# Fitting a minibinder to a Plagiorchiida globin

How can one small protein suit both an oily pocket and a surface scattered with charges? That is the problem posed by this globin domain-containing protein from Plagiorchiida. Nonpolar side chains need burial, while polar ones need partners to replace the water they shed. Every structure and binding effect here is predicted by computation, not measured at the bench.

Target: MAVLTQGEVDSLLAELGPRLENLEEFGMSIYKELFTAHPEYIGLFSKLQGLTLDNVMQSDGIKYYGRTLATELKLLITNAANASELEAILAKSSKDHTTRNVTSAQFLSGEPVFIKYFNEVLTKDENKAAMEKLLKHVMPAIASKI

Starting binder: QNFPFFGSSSSNTIIIILAEIIYYASQFIRALRKLLEKTKSEEDRKKIKEMIKKLEKFKKEVFAILMELSQ

Co-folded model of the target and the binder:
Amino acid sequence: MAVLTQGEVDSLLAELGPRLENLEEFGMSIYKELFTAHPEYIGLFSKLQGLTLDNVMQSDGIKYYGRTLATELKLLITNAANASELEAILAKSSKDHTTRNVTSAQFLSGEPVFIKYFNEVLTKDENKAAMEKLLKHVMPAIASKI
Amino acid sequence: QNFPFFGSSSSNTIIIILAEIIYYASQFIRALRKLLEKTKSEEDRKKIKEMIKKLEKFKKEVFAILMELSQ
């Protein structure tokens, strides 16, 4: 079962295109929302050691993590209408997290933050709903295997 | 390479490039679907549908390469 319809994916691509085409800025803005809600999570990122909310957004580390987050989100969104492809992405993402010092609960705490972020930046209600549906599927699926 | 929420620790540049290719193919397909909505000629609609089908196949092939290289 696909998480989104192709119509929902097309609608998200239309509205998020400018952000998806600026990966570093896009991912950094999401991490800013996360660290504002959870400043204690900054230290979980090896390239952000010793930084605080006051200086993390000027670091080279956040640029790196922003780009990688945005790339993965780009993949999830573009393939959300294909169940087997989405499942493959989720399995890889779960494997990547098993070698990190991130608990299932810490990972899942990002879900409401990501939903809040997209509710703030999207303007169309159907796109807010589609993005929330995608996040409510992918975040628990990854977390369950951590 | 630490990716606390998303991403692969084994390869980042090739994965990023392949993700970009998949993304832009998806945007081309979306643009073609919009063109199809505005196209009345049966012959032109058939050509547009053929282009979408070829791009979907290409996108699937690039995805397979991405997943193979991500292991």

The 71-residue binder begins with its N-terminal loop in the pocket and two helices along the neighboring surface. Each step mutates the current lead, the best design so far, and is compared with it.

## Phe5 to His, Ile16 to Arg

Can two nonpolar contacts turn polar? The calculation strongly disfavors the pair and finds no reliable binding pose. In the lead, loop residue Phe5 sits among the target's Leu34, Phe45, Phe107, Phe114 and Met139, while Ile16 in the first helix meets target Arg67 and Thr71. Histidine may suit that oily pocket poorly, and arginine may repel Arg67.

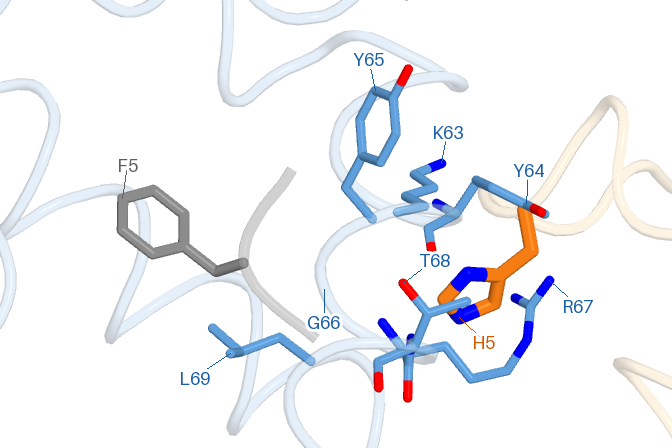
Phe5 to His, overlaid on the lead's pose near target Tyr64, Tyr65 and Thr68, with the old side chain gray, the new orange and target residues blue. Dashes in these pictures mark polar contacts in a single prediction; the text goes by what most predictions agree on, which may be fewer bonds.

## Asn12 to Tyr, Ala19 to Tyr

What do two added rings do? Predicted affinity is much lower, and the placement becomes uncertain. Loop residue Asn12 only grazes target Tyr64, whereas Ala19 in the first helix rests against target Leu75. Tyrosine may be too bulky there, though either mutation could be responsible.

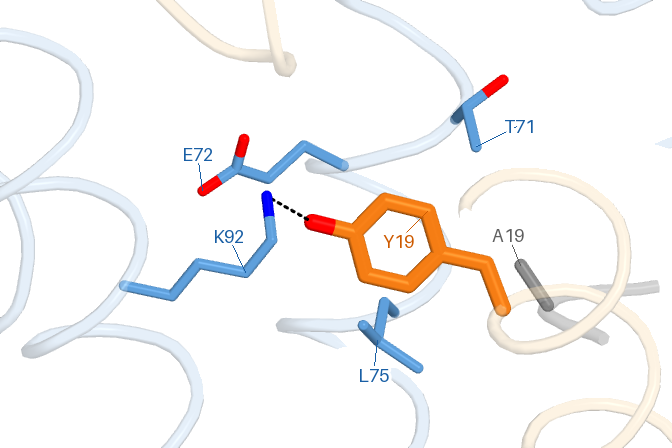
Ala19 to Tyr, with target Thr71, Glu72, Leu75 and Lys92.

## Asn2 to His, Lys60 to Arg

How do two polar swaps fare? They are predicted to be harmless but bring no gain, so the lead stays. Asn2's backbone hydrogen bond to target Tyr65 gives way to a bond from His2 to target Ser46 and contact with Arg100, plausibly an even trade. In the second helix, Arg60 merely brushes target Glu85, as lysine does.

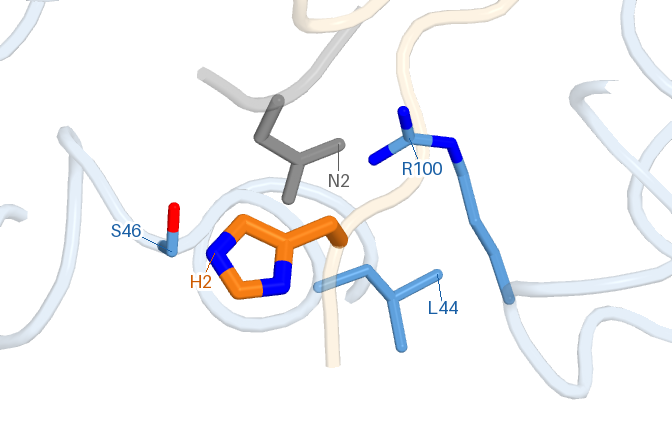
Asn2 to His, with the old binder overlaid on the new pose, near target Leu44, Ser46 and Arg100.

## Phe3 to Arg, Tyr23 to Gln

Can polar chains stand in for these rings? This variant is expected to be a far weaker binder, with no dependable pose. Phe3 lies against target Thr68 and Arg100, where arginine could meet a like charge. Tyr23, in the first helix, covers target Leu13, Leu20 and Lys74 and hydrogen-bonds to Glu21 and the Gly17 backbone. Glutamine probably cannot fill that space.

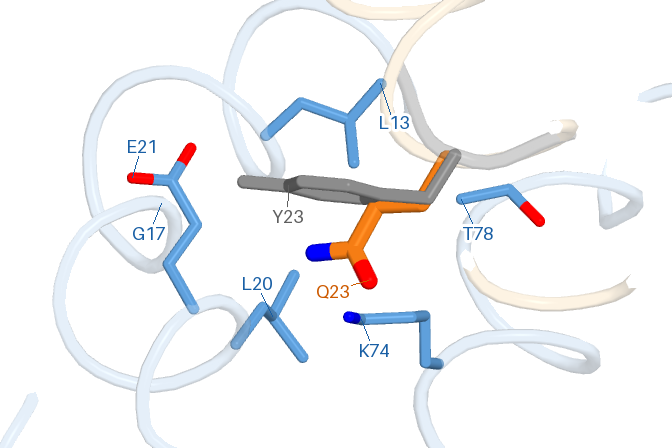
Tyr23 to Gln, overlaid on the lead's pose, with target Leu13, Gly17, Leu20, Glu21 and Lys74.

## Tyr23 to Phe, Tyr24 to Arg

What if one tyrosine loses its hydroxyl and its neighbor becomes charged? The combination is expected to hurt badly. Phe23 still covers target Leu13, Leu20 and Lys74, but without tyrosine's hydrogen bonds. Arg24 replaces ring packing on target Glu21 with a salt bridge. Meanwhile, binder Glu20 comes close to that same negative charge, and binder Gln27 loses target Leu13. The cost may lie in this wider rearrangement.

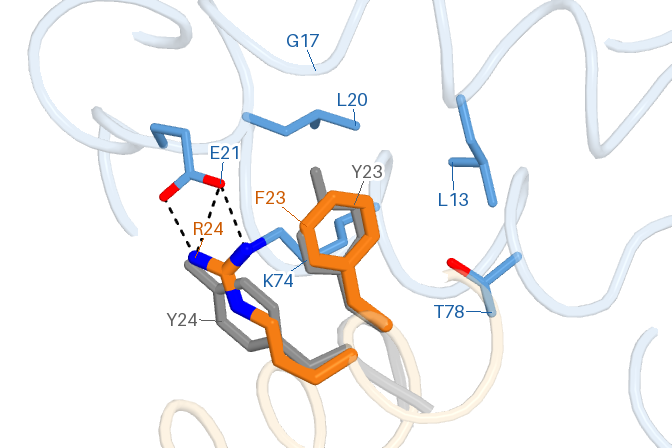
Tyr23 to Phe and Tyr24 to Arg, with target Leu13, Gly17, Leu20, Glu21 and Lys74.

## Phe6 to Lys, Gly7 to Gln, Met67 to Tyr

Will the pocket take a charge, alongside two larger side chains elsewhere? The trio is predicted to be very harmful, and no convincing complex emerges. Phe6 nestles among target Leu69, Leu73, Leu76, Met139 and Ile142, where burying lysine should be costly. Gly7, which skims target Glu72, and second-helix Met67, on target Ala88, may also lack room to grow.

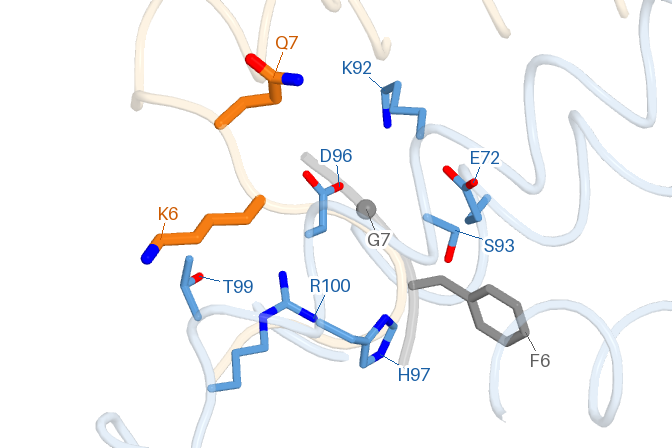
Phe6 to Lys and Gly7 to Gln, overlaid on the lead's pose, near target Glu72, Asp96, His97 and Arg100.

## Ala19 to Phe, Arg30 to Asn

What happens when one first-helix residue grows and another shrinks? Predicted affinity falls sharply, with no trustworthy pose. A ring again replaces the methyl group facing target Leu75, which suggests crowding. But asparagine also lacks the reach and charge of Arg30, which lies against target Asp10 and Ala14.

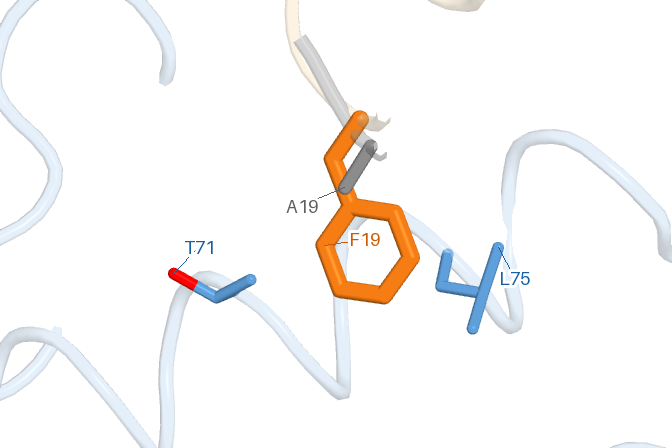
Ala19 to Phe, with target Thr71 and Leu75.

## Gln1 to Asp, Glu20 to Asp

How do two short acids do? The calculation favors them, and this becomes the current lead. Gln1 hardly reaches target Tyr64, but Asp1 hydrogen-bonds to it and forms a salt bridge with target Lys47. Binder Asn2 also gains bonds to the backbone of target Leu44 and Ser46. Binder Asp20 keeps glutamate's salt bridge to target Lys74, so better anchoring of the loop tip seems the likelier explanation.

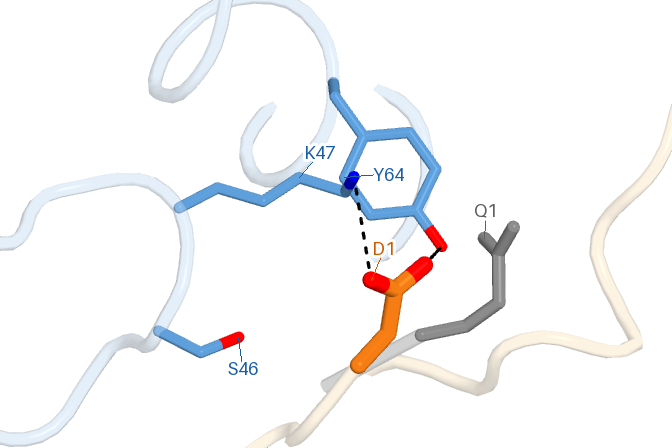
Gln1 to Asp, with target Ser46, Lys47 and Tyr64.

## Asn2 to Trp, Phe6 to Ser, Ser10 to Glu

Can the loop carry its bulk in a different place? The result is expected to be a weaker binder, and its pose shifts. Trp2 abandons asparagine's bonds to target Leu44 and Ser46 and enters the pocket among Tyr31, Phe45, Phe107 and Phe114. Ser6 gives up phenylalanine's nonpolar contacts, Glu10 loses serine's bond to target Lys92, and Asp1 loses its salt bridge. Burying tryptophan apparently fails to repay these losses.

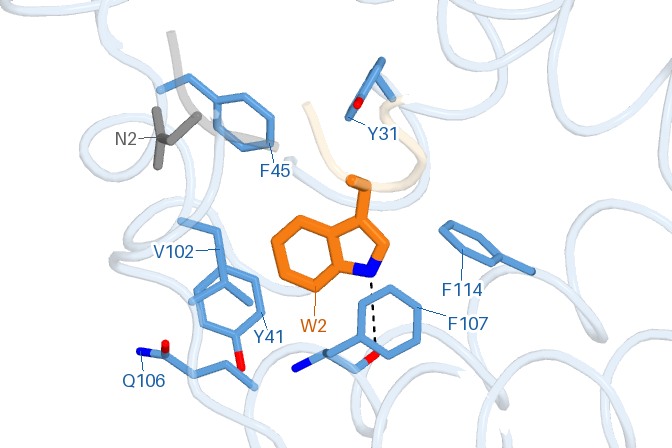
Asn2 to Trp, with the old binder overlaid on the new pose, among target Tyr31, Phe45, Phe107 and Phe114.

## Asn2 to Leu, Tyr23 to Thr

What about two branched side chains? They are heavily disfavored by the calculation, which cannot place the binder with confidence. Leucine's side chain cannot hydrogen-bond near target Ser46 as asparagine's can, and threonine is probably too short to span target Leu13, Leu20 and Lys74.

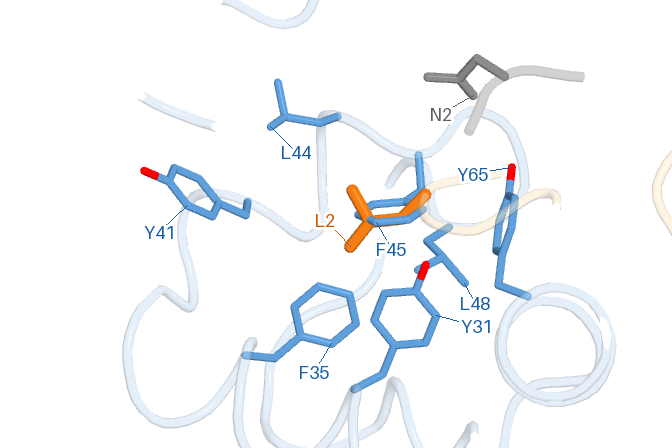
Asn2 to Leu, overlaid on the lead's pose, near target Tyr41, Leu44, Phe45 and Tyr65.

## Asp1 to Tyr, Tyr23 to Thr, Phe63 to Ile

What follows from changing the loop and both helices together? Predicted affinity is far lower, and the pose is unresolved. Tyr1 lacks the charge that pairs with target Lys47, and Thr23 again removes the ring beside target Leu13. Ile63 offers less surface than phenylalanine to target Asn79, Glu85, Ala88 and Ile89. Any of these could contribute.

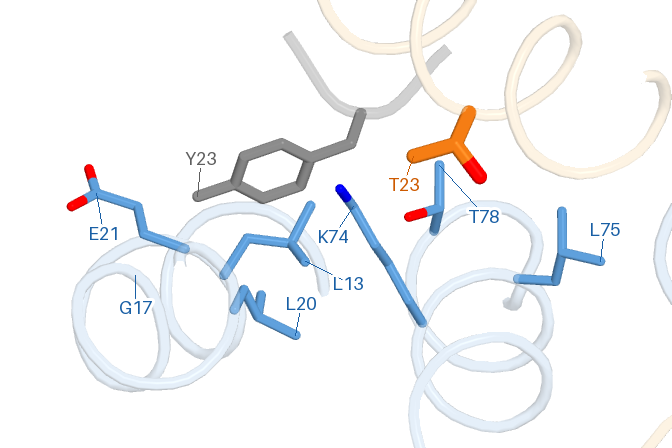
Tyr23 to Thr, with target Leu13, Gly17, Leu20, Glu21 and Lys74.

## Ala19 to Ser, Arg33 to Glu

Does the first helix accept a hydroxyl and a reversed charge? Together they are expected to hurt severely. Ser19 keeps only a glancing contact with target Leu75, on which alanine packs. Arg33's salt bridge to target Asp10 becomes a likely repulsion between acids. Binder Tyr23 also loses its hydrogen bonds, suggesting that the helix sits less well.

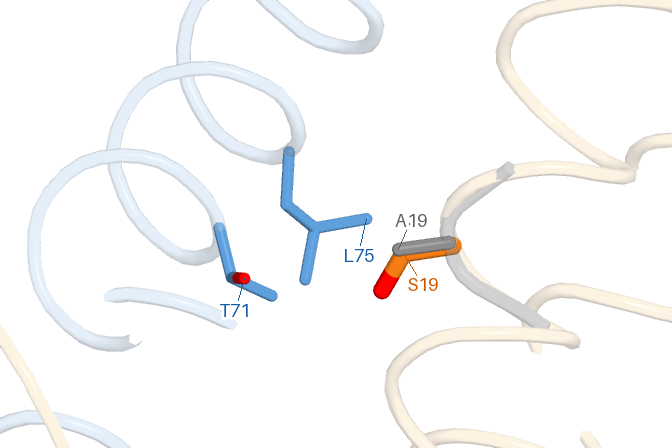
Ala19 to Ser, with target Thr71 and Leu75.

## Phe6 to Leu, Ile15 to Tyr, Ala19 to Val

What if the pocket residue shrinks while two helix residues grow? This set is predicted to be helpful and becomes the current lead. Leu6 reaches less of the pocket than phenylalanine but retains target Leu69, Leu73 and Met139. Where Ile15 has no lasting contact, Tyr15 lies on target Thr71 and hydrogen-bonds to Glu72 and Lys92. Val19 extends alanine's contact with target Leu75 to Thr71 and Lys74, perhaps filling a gap too tight for a ring. No single mutation can take the credit.

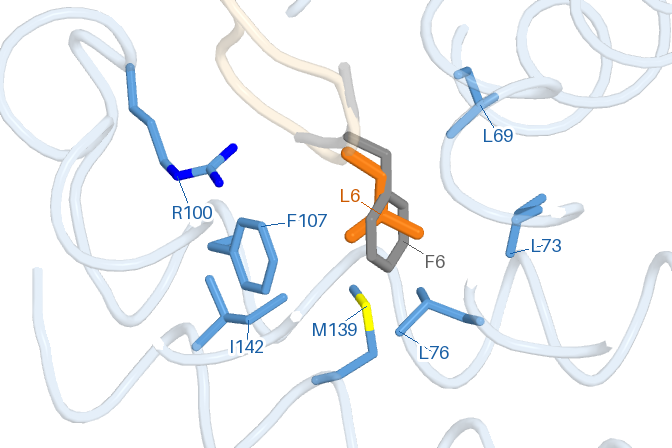
Phe6 to Leu, with target Leu69, Leu73, Leu76, Phe107, Met139 and Ile142.

## Phe3 to Pro, Ser11 to Phe

What if the loop loses one aromatic ring and gains another? Predicted affinity is higher, and both mutations pass into the current lead. Pro3 drops phenylalanine's contacts with target Tyr64 and Thr68 but keeps Tyr65 and the backbone bond to Arg100, and may stiffen the loop. Phe11 broadens serine's contact with target Thr68 to include Thr71 and Glu72. Binder Asp1 trades its salt bridge for a hydrogen bond to target Ser46.

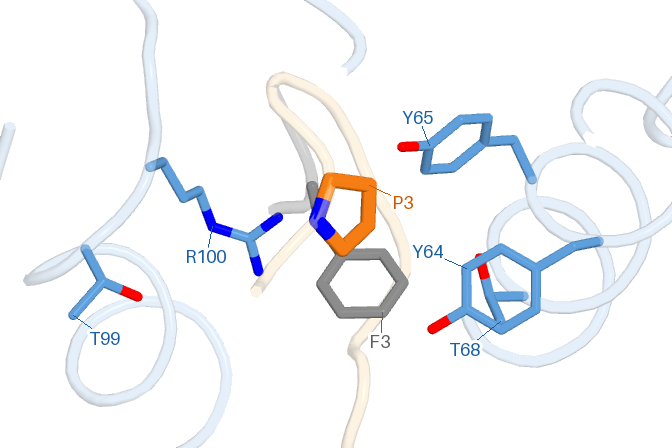
Phe3 to Pro, with target Tyr64, Tyr65, Thr68, Thr99 and Arg100.

## Ile16 to Glu, Tyr23 to Phe

Can an added charge accompany a lost hydroxyl? Predicted affinity is essentially unchanged, and the lead stays. Glu16 turns isoleucine's packing on target Arg67 into a salt bridge and also touches target Leu23. Binder Phe23 keeps tyrosine's packing without its hydrogen bonds. Either the hydroxyl matters little or the salt bridge compensates, so Phe23 alone need not explain the earlier drop with Arg24.

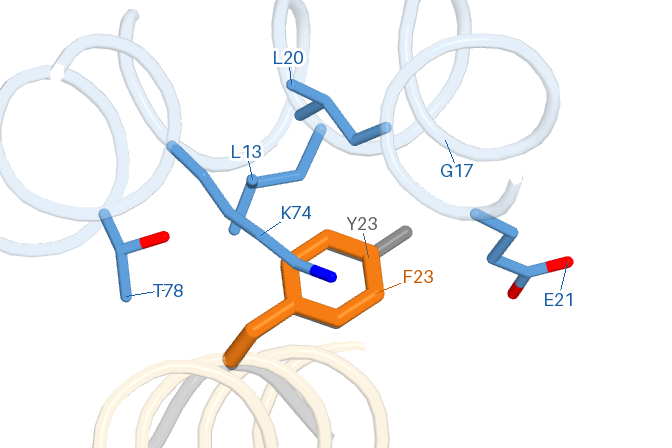
Tyr23 to Phe, with target Leu13, Gly17, Leu20, Glu21 and Lys74.

## Asp1 to Tyr, Ser9 to Glu

What if the loop's negative charge moves from position 1 to position 9? The calculation disfavors the move, and the lead is kept. Tyr1 loses aspartate's hydrogen bond and only skims target Ser46. Ser9 has little more than a brush with target Tyr64, whereas Glu9 approaches target Asp96, a probable repulsion. Binder Leu6 also loses target Met139.

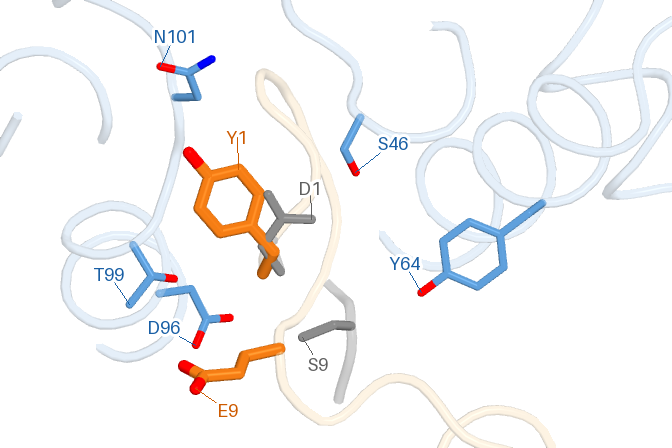
Asp1 to Tyr and Ser9 to Glu, with target Ser46, Tyr64, Asp96 and Thr99.

## What this target wants from a binder

The best design carries Asp1, Pro3, Leu6, Phe11, Tyr15, Val19 and Asp20. Its interface is confidently modelled, and it is expected to be a far stronger binder than the start.

Final binder: DNPPFLGSSSFNTIYIILVDIIYYASQFIRALRKLLEKTKSEEDRKKIKEMIKKLEKFKKEVFAILMELSQ

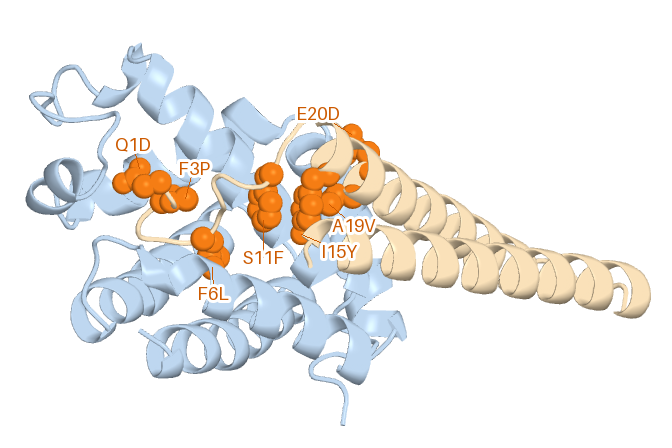
The final complex, with the target pale blue, the binder pale orange and side chains that differ from the start as orange spheres.

Because the mutations come in groups, each preference is an inference. In the binder's loop, the predictions favor nonpolar pocket residues, Phe5 and Leu6, preceded by polar Asp1 and Asn2 and a compact Pro3. They favor rings at binder positions 11 and 15, over target Thr71, and a modest nonpolar side chain such as valine at 19, against target Leu75.

Further along the first helix, they favor an aromatic ring at 23 and complementary charges: binder Asp20 for target Lys74, and binder Arg33 for target Asp10. In the second helix, Phe63 and Leu66 supply packing in the modelled complex, though their individual worth is untested.

The predictions disfavor designs with polar side chains at binder positions 5 and 6, rings or serine at 19, loss of the ring at 23, or acids facing the target's Asp10 and Asp96.